# Reading a Nanobody Interface on Ferredoxin III, One Swap at a Time

The target is Ferredoxin III from Pseudomonadota, one of the ferredoxins, small proteins that carry electrons on iron-sulfur clusters. The sequence used here may be one domain of it. The binder is a nanobody, a single antibody domain that usually grips its target through three loops, CDR1, CDR2 and CDR3. Structures and outcomes alike are computed judgments of interface quality, with no laboratory measurement behind them.

Target sequence: MQTQTRDGRAWTPDYLLAIDARVCIGCGRCYKVCGRGVMTLMGVTDEDELVDPDEDDIERKVMALVDAGACIGCGACARVCPTNCQRHGAA

Starting nanobody: QVQLVESGGGLVQAGGSLRLSCAASGIEIRYIYMAWYRQDPGKQRALVARINILGATKYDDSVKGRFTISRDNAKNTVHLQMNSLKPEDTAVYYCNAGYDYGPESYWGQGTQVTVSS

Structure prediction before any mutation:
Amino acid sequence: MQTQTRDGRAWTPDYLLAIDARVCIGCGRCYKVCGRGVMTLMGVTDEDELVDPDEDDIERKVMALVDAGACIGCGACARVCPTNCQRHGAA
Amino acid sequence: QVQLVESGGGLVQAGGSLRLSCAASGIEIRYIYMAWYRQDPGKQRALVARINILGATKYDDSVKGRFTISRDNAKNTVHLQMNSLKPEDTAVYYCNAGYDYGPESYWGQGTQVTVSS
């Protein structure tokens, strides 16, 4: 799939395909820059269950994909991510 | 695009074992949940087993201790090891995958499991 800049230059979306929960630090930067509901913050229990991040007894937080279809492929989340936890590519 | 293909079903006597496999293409399974559902004639699909992106598992109470879901990320395949099979385990089993809390999910075409007395 291709799209164009406002002046017609070809531009190929680079969609967020995956977040590696083992590498993600749960900082939330990708969520703030995206704004489209593609990913959300989750809590991780000591039994590796994904729960609401406001639950008690959370060991850590991670970002998780929840609506990949909302992604427009702008790449902003990759530019702000402090780790190499994200994979991007064609739809 | 994304495809899930089940295999390993068949006819087995009660007390026997089967190993179902679900090969995925077009997506890396280590980044998505994987699950097995069953469908009885005229009923909705029901969850049998699920493994999340971190490896945590959940099972229907009727299969706990007998079935084990596992994934092989290198082969991009999820398995359901079915032990101590009972006639009531007879159903079509479907592989399911998707993003945790996301609206999108993918389904295989199903594999028949038949357990005879």
């Amino acid at each position: 799939m291709q799209t164009q800049t406002r002046d017609g230059r070809a531009w190929t979306p680079d969609y967020l395909l995956a977040i590696d929960a083992r590498v993600c630090i749960g900082c939330g930067r990708c969520y703030k820059v995206c704004g489209r509901g593609v990913m959300t913050l989750m809590g991780v229990t000591d039994e590796d269950e994904l729960v609401d991040p406001d639950e008690d007894d959370i060991e850590r937080k991670v970002m998780a994909l929840v609506d990949a279809g909302a992604c427009i492929g702008c790449g902003a989340c990759a530019r702000v991510c402090p780790t190499n936890c994200q994979r991007h590519g064609a739809a | 695009q994304v495809q899930l293909v089940e295999s390993g079903g068949g006819l087995v006597q009660a007390g026997g074992s089967l190993r179902l496999s679900c090969a995925a293409s077009g997506i890396e399974i280590r980044y998505i949940y994987m699950a097995w559902y069953r469908q009885d004639p005229g009923k909705q699909r029901a969850l049998v087993a699920r493994i999340n992106i971190l490896g945590a598992t959940k099972y229907d109470d009727s299969v706990k201790g007998r079935f084990t879901i596992s994934r092989d990320n290198a082969k991009n395949t999820v398995h359901l090891q079915m032990n101590s099979l009972k006639p009531e385990d007879t159903a079509v089993y479907y592989c399911n995958a998707g993003y945790d809390y996301g609206p999108e999910s993918y389904w295989g075409q199903g594999t028949q499991v038949t357990v005879s007395s």

Residues are numbered sequentially along each chain, not by an antibody scheme.

In the starting model, CDR2 lies over a mixed patch of the target. Binder Leu54 packs against target Ala21, Val44, Asp48 and Leu50, while binder Ile53 also rests on Leu50. Binder Asn52 hydrogen-bonds to the backbone of target Asp48, and binder Ala56 sits against Asp48 and Glu49. From CDR1, binder Tyr31 covers target Ala18, Ile19 and Asp20, and binder Arg30 lies near target Arg22, a pairing of like charges. CDR3 supplies the rest: binder Tyr99 on target Leu65 and Ala68, Asp100 on Leu50, Tyr101 on Met42 and the backbone of Leu50, and Pro103 on Asp67.

Each step below changes one or two binder residues in the best design so far. Before reading on from each heading, try to guess the result.

## Step 1: Leu54 to Ile and Tyr99 to Asn

Together, the swaps Leu54 to Ile in CDR2 and Tyr99 to Asn in CDR3 make predicted binding much weaker, so the starting design remains the best so far. Leu54 packs on target Ala21, Val44, Asp48 and Leu50, and Tyr99 on target Leu65 and Ala68. With both changed, the model no longer places the binder with confidence. One likely factor is that Asn lacks the aromatic ring of Tyr, but the pair cannot be separated.

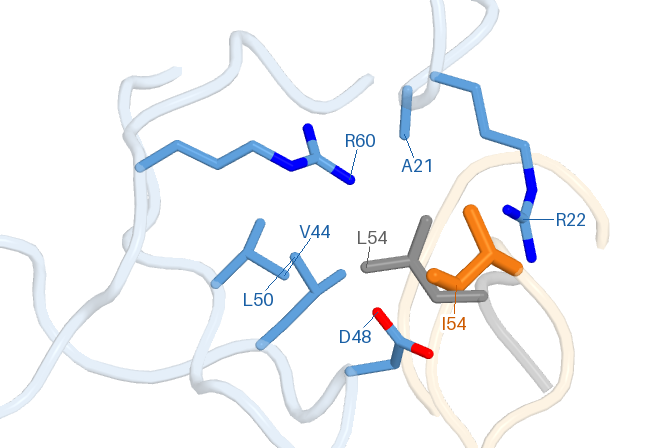
Leu54 to Ile in close-up, with the old side chain gray, the new one orange, and target residues including Ala21, Val44, Asp48 and Leu50 blue. In every panel, a dashed line is a polar contact in that particular model; the text follows the consensus of the predictions, so the two can differ.

## Step 2: Glu28 to Phe and Tyr101 to Leu

Swapping Glu28 to Phe in CDR1 and Tyr101 to Leu in CDR3 is disfavored by the calculation, and neither swap is kept. Glu28 only grazes target Arg87, whereas Tyr101 packs on target Met42 and hydrogen-bonds to the backbone of Leu50. The new contacts cannot be read reliably. Leu is oily throughout, without the polar group Tyr carries, which may contribute; the share owed to Phe28 is unknown.

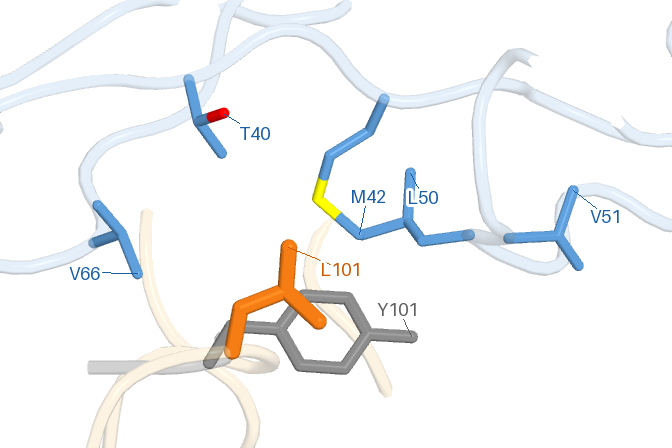
Close-up of Tyr101 to Leu beside target Met42, Leu50 and Val66.

## Step 3: Arg30 to Ile and Tyr31 to Phe

This CDR1 pair, Arg30 to Ile and Tyr31 to Phe, is predicted to be harmless: the design scores neither clearly above nor below the best so far, which stays in place. Ile30 ends up just within reach of target Asp20, where Arg30 had faced the like charge of target Arg22. Phe31 still packs on target Ala18, Ile19 and Asp20, and adds Arg87. Phe keeps the aromatic ring of Tyr, which probably explains why so much of the packing survives.

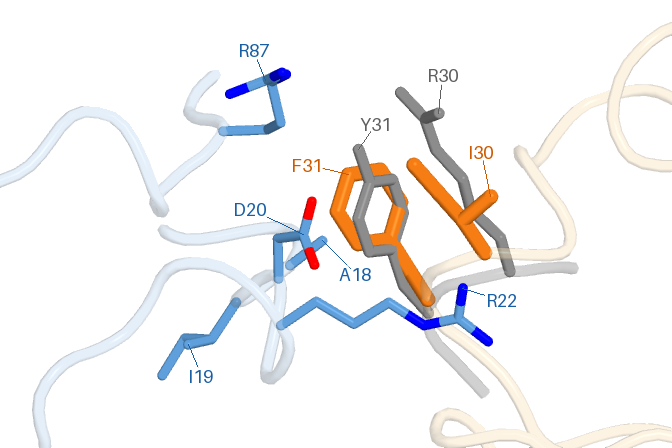
Close-up of Arg30 to Ile and Tyr31 to Phe near target Ala18, Ile19, Asp20, Arg22 and Arg87.

## Step 4: Arg30 to Thr

Tried alone, Arg30 to Thr leaves predicted binding about unchanged, and the best design so far keeps its Arg. In CDR1, Arg30 sits close to target Arg22 without a favorable partner in the starting model. Thr30 makes only a marginal contact with that same residue. Losing a positive charge that faces another positive charge plausibly costs little.

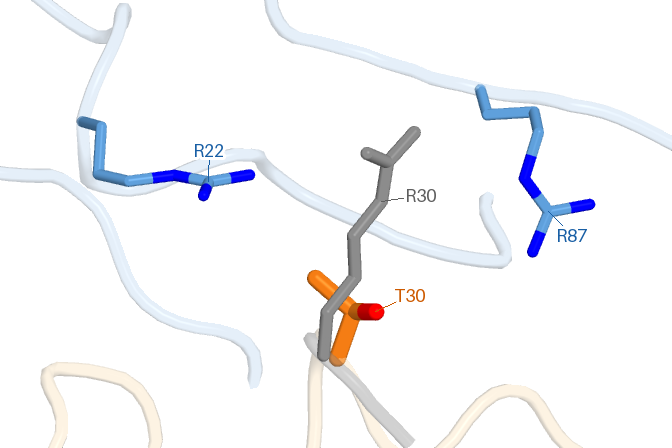
Close-up of Arg30 to Thr near target Arg22 and Arg87.

## Step 5: Leu54 to Glu and Asp100 to Trp

With Leu54 to Glu in CDR2 and Asp100 to Trp in CDR3, the complex is predicted to be strongly destabilized, and the pair is dropped. Leu54 fills the patch formed by target Ala21, Val44, Asp48 and Leu50, while Asp100 packs on Leu50. No dependable placement emerges for the variant. Glu puts a negative charge where the neighbors are largely oily and one, Asp48, is itself acidic, a probable handicap. The effect of Trp100 cannot be told apart from it.

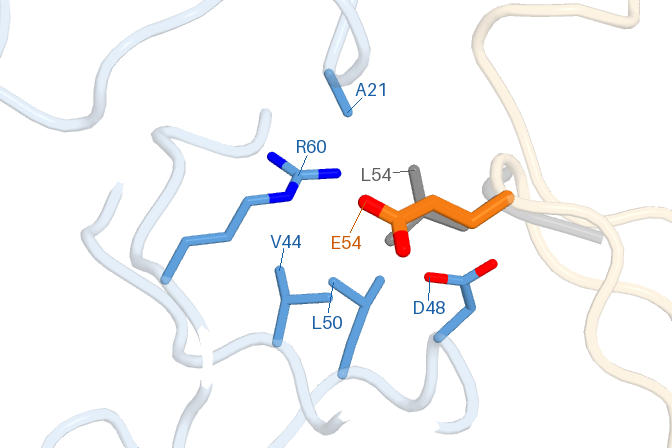
Leu54 to Glu laid onto the earlier design's pose, with target Ala21, Val44, Asp48 and Leu50.

## Step 6: Asp100 to Glu and Tyr101 to Lys

The neighboring CDR3 swaps Asp100 to Glu and Tyr101 to Lys are strongly favored by the calculation. Both are carried forward in a new best design so far. Asp100 had packed on target Leu50; Glu100 packs on Leu50 and Met42. Lys101 keeps the contact with Met42 but gives up Tyr101's hydrogen bond to the backbone of Leu50. Elsewhere, binder Asn52 now also packs on Leu50. Glu keeps the acid of Asp on a longer side chain, which may account for the added contact, though the gain belongs to the pair.

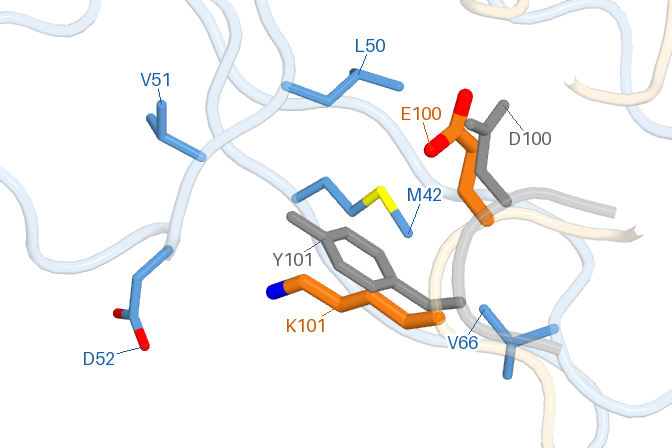
Close-up of Asp100 to Glu and Tyr101 to Lys around target Met42, Leu50 and Val66.

## Step 7: Tyr31 to His and Leu54 to Thr

Changing Tyr31 to His in CDR1 and Leu54 to Thr in CDR2 is predicted to be very harmful, so the design from Step 6 stands. Tyr31 covers target Ala18, Ile19 and Asp20, and Leu54 covers Ala21, Val44, Asp48 and Leu50. The variant's contacts are too uncertain to interpret. Thr is smaller and more polar than Leu, a likely disadvantage on an oily patch, but His31 may contribute too.

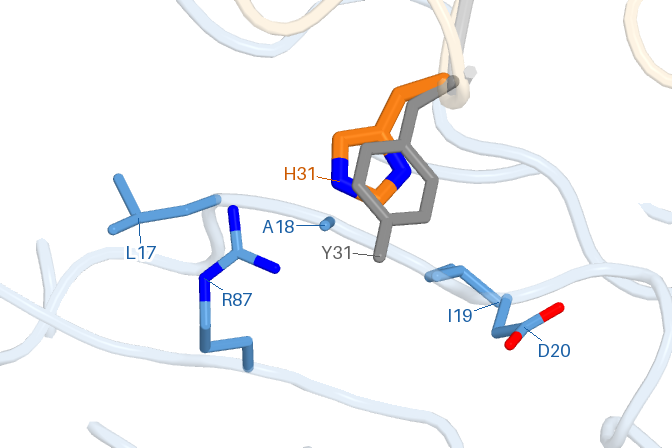
Tyr31 to His laid onto the earlier design's pose, near target Ala18, Ile19, Asp20 and Arg87.

## Step 8: Leu54 to Lys and Tyr99 to Glu

Predicted binding becomes far weaker when Leu54 turns to Lys and Tyr99 to Glu, and neither is retained. In the best design so far, Leu54 holds its usual CDR2 patch, and CDR3's Tyr99 packs on target Leu65, Val66 and Ala68. Those contacts cannot be followed into the variant, whose pose is unclear. Both swaps put a charge where an oily or aromatic group had met mostly oily target residues, which probably hurts. For Lys54, even acidic Asp48 nearby does not rescue the pair.

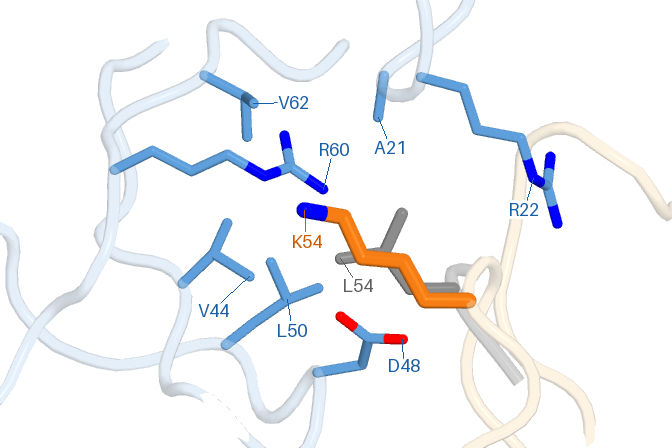
Leu54 to Lys laid onto the earlier design's pose, with target Ala21, Val44, Asp48 and Leu50.

## Step 9: Glu100 to Asp and Pro103 to Glu

The CDR3 swaps Glu100 to Asp and Pro103 to Glu are predicted to destabilize the complex, and the best design so far is unchanged. Asp100 keeps target Leu50 but loses Met42. Glu103 no longer packs on target Asp67 and only brushes Val66, while binder Lys101 gains packing on Val66. Asp's shorter side chain fits the loss of Met42. How much of the decline comes from position 103 is not resolved.

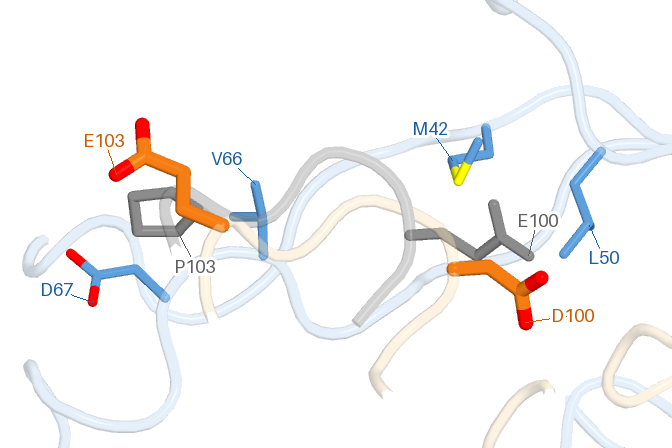
Close-up of Glu100 to Asp and Pro103 to Glu near target Met42, Leu50, Val66 and Asp67.

## Step 10: Asn52 to Tyr and Tyr99 to Ile

Asn52 to Tyr in CDR2, combined with Tyr99 to Ile in CDR3, is heavily disfavored by the calculation and goes no further. Asn52 hydrogen-bonds to the backbone of target Asp48 and packs on Leu50; Tyr99 packs on Leu65, Val66 and Ala68. The model gives no trustworthy view of what replaces them. Tyr is much larger than Asn and may not fit the same space, but the result does not isolate it from Ile99.

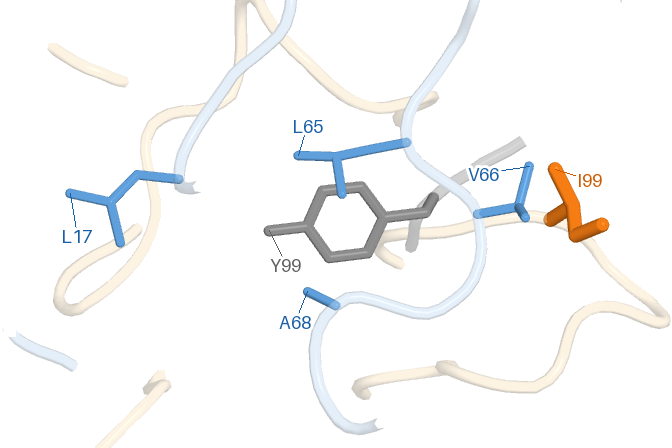
Tyr99 to Ile laid onto the earlier design's pose, near target Leu65, Val66 and Ala68.

## Step 11: Tyr99 to Ile and Lys101 to Leu

In CDR3, Tyr99 to Ile with Lys101 to Leu gives weaker predicted binding, and both are set aside. Ile99 keeps target Leu65 but loses Val66 and Ala68. Leu101 holds Met42 and adds Val66. Other binder residues shift as well: Tyr31 gains Arg87, while Asn52 loses Leu50, Glu100 loses Met42 and Pro103 loses Asp67. Ile's lack of an aromatic ring may explain the thinner contact at position 99, but not the whole rearrangement.

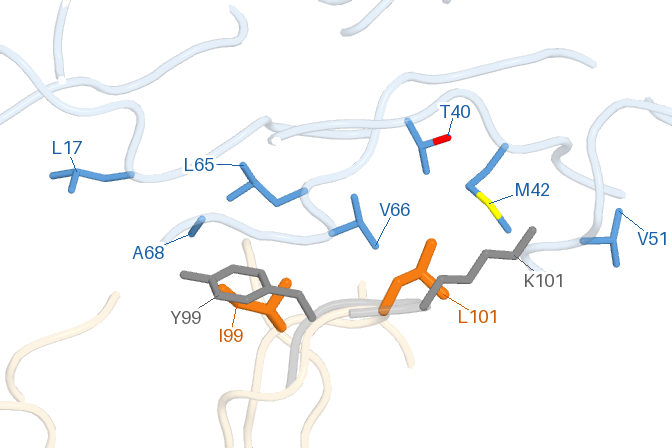
Close-up of Tyr99 to Ile and Lys101 to Leu around target Met42, Leu65, Val66 and Ala68.

## Step 12: Glu100 to Leu and Lys101 to Phe

Replacing Glu100 with Leu and Lys101 with Phe is predicted to weaken binding greatly, leaving the best design so far as it was. In CDR3, Glu100 packs on target Met42 and Leu50, and Lys101 packs on Met42. The variant has no well-defined interface to compare. The swaps remove two charged groups, so oiliness alone seems not to suit this stretch, though their separate effects remain unknown.

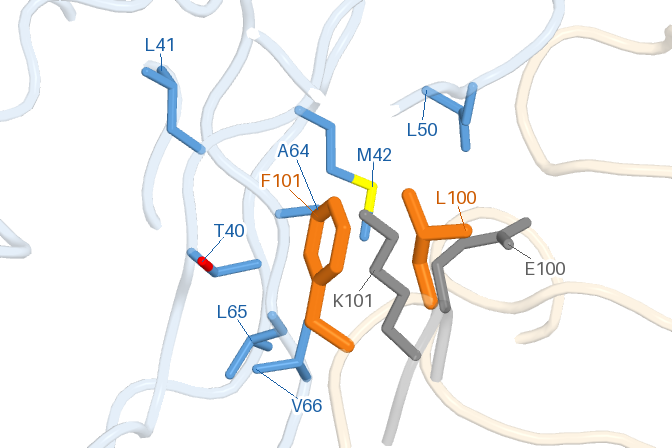
Lys101 to Phe and Glu100 to Leu laid onto the earlier design's pose, near target Met42, Leu50 and Val66.

## Step 13: Tyr99 to His

On its own, Tyr99 to His in CDR3 is predicted to be helpful, and it joins the best design so far. His99 still packs on target Leu65 and Val66 but gives up Ala68. His retains an aromatic ring in a smaller side chain, which may be why the main packing persists. The contacts do not show why the prediction actually improves.

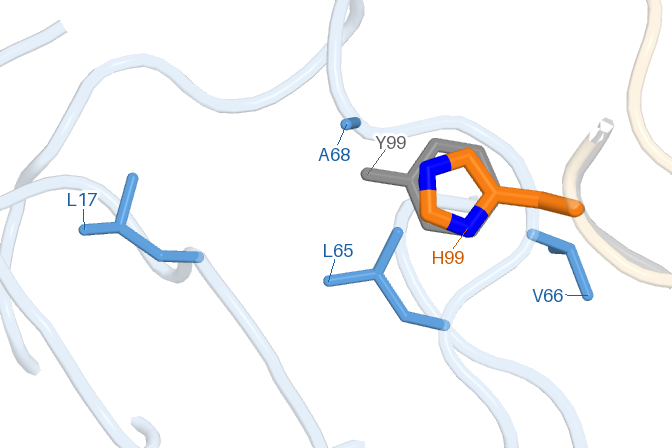
Close-up of Tyr99 to His near target Leu65, Val66 and Ala68.

## Step 14: Gly102 to Leu and Pro103 to His

Gly102 to Leu and Pro103 to His, side by side in CDR3, are predicted to be severely harmful together, so neither is adopted. Gly102 lies at the edge of contact with target Val66, and Pro103 packs on target Asp67. Their replacements have no reliable modelled position. Gly has no side chain beyond a hydrogen, so the bulk of Leu may crowd the loop; His103 could also be responsible.

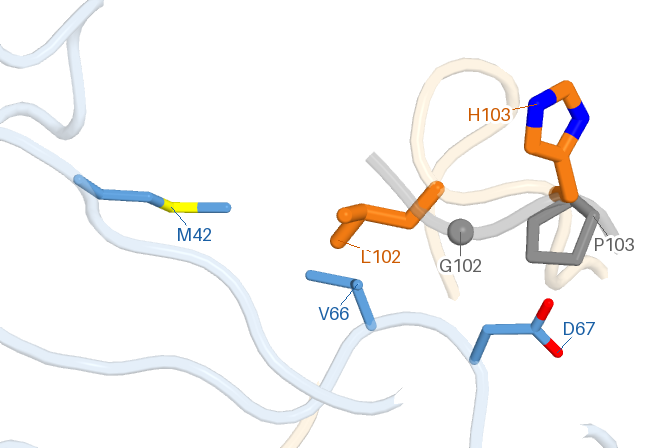
Gly102 to Leu and Pro103 to His laid onto the earlier design's pose, near target Met42, Val66 and Asp67.

## Step 15: Glu28 to Asp and Thr57 to Ile

The pair Glu28 to Asp in CDR1 and Thr57 to Ile in CDR2 is predicted to stabilize the complex, and both swaps are carried forward. Yet Asp28 only skims target Arg87, where Glu28 had made a salt bridge. Ile57 comes marginally near target Glu49; Thr57 had no steady contact.

Elsewhere, binder Arg50 gains a salt bridge with Glu49 and Tyr31 gains packing on Arg87. Against that, Arg30 trades a salt bridge with Asp20 for a like-charge approach to Arg87, Tyr31 loses Ile19, and Asn52 loses Leu50. The new Arg50 salt bridge may help, but this mixed ledger does not settle the cause.

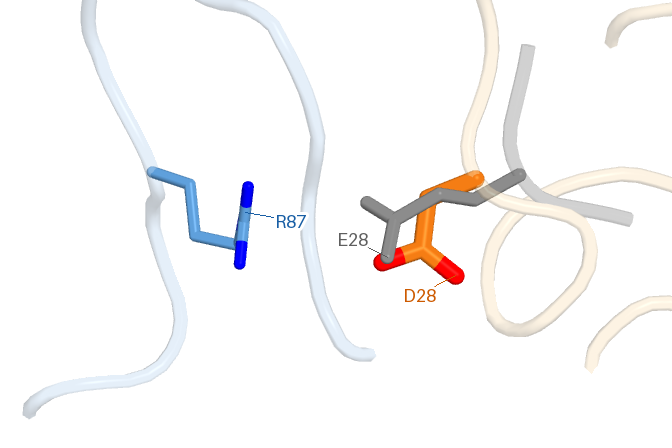
Close-up of Glu28 to Asp beside target Arg87.

## Step 16: Leu54 to Val and Glu100 to Asp

Leu54 to Val in CDR2 and Glu100 to Asp in CDR3 sharply weaken predicted binding, and the best design so far keeps its Leu and Glu. Leu54 had packed on target Ala21, Arg22, Val44, Asp48 and Leu50; Val54 retains only Asp48. Asp100 keeps Leu50 but loses Met42. Binder Tyr31 regains Ile19, and Lys58 forms a salt bridge with Glu49, without offsetting the predicted loss. Both new side chains are shorter, which fits the reduced packing.

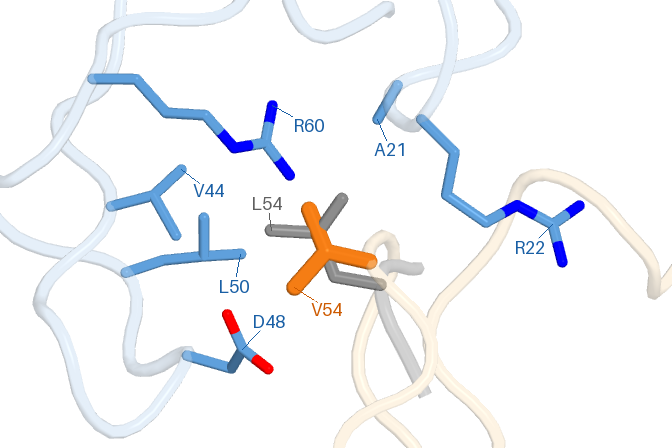
Close-up of Leu54 to Val with target Ala21, Arg22, Val44, Asp48 and Leu50.

## The overall best design

The overall best is the design reached at Step 15. It differs from the start by Glu28 to Asp, Thr57 to Ile, Tyr99 to His, Asp100 to Glu and Tyr101 to Lys, and its predicted binding is far stronger.

Final nanobody: QVQLVESGGGLVQAGGSLRLSCAASGIDIRYIYMAWYRQDPGKQRALVARINILGAIKYDDSVKGRFTISRDNAKNTVHLQMNSLKPEDTAVYYCNAGHEKGPESYWGQGTQVTVSS

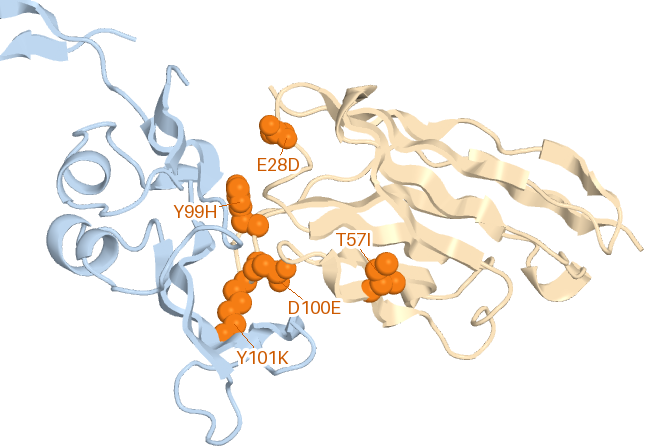
The whole final complex, with the target pale blue, the binder pale orange, and the side chains that differ from the start shown as orange spheres.

## What this target wants from a binder

The predictions favor a medium-sized oily side chain at binder position 54, facing target Ala21, Val44, Asp48 and Leu50. Leu is the best found; Ile, Val, Thr, Lys and Glu all appear in weaker designs, though always beside a second swap. Nearby, Ile53 and Ala56 add packing but are never varied, and Asn52 links to the backbone of Asp48. Tyr in its place looks unpromising, with some doubt because Tyr99 changed too.

At position 99, against target Leu65 and Val66, an aromatic ring appears useful. His improves on Tyr in a clean single swap, while Asn, Glu and Ile occur only in weaker pairs. At position 100, Glu is the best choice seen, reaching both Met42 and Leu50; Asp, Leu and Trp accompany poorer predictions. Lys suits position 101 in the best design, whereas Leu and Phe do not fare well in their pairs.

Position 31 tolerates Phe for Tyr alongside a change at 30, so a ring over target Ala18 and Asp20 seems sufficient; His is doubtful. Position 30 is forgiving. Keeping Gly102 and Pro103 is the cautious choice, since every pair that alters either one is predicted to be worse.

The broad lesson is to preserve oily packing at 54, an aromatic ring at 99, and the charged Glu-Lys pair at 100 and 101. What to avoid is charge or lost bulk at 54, and purely oily replacements at 100 and 101.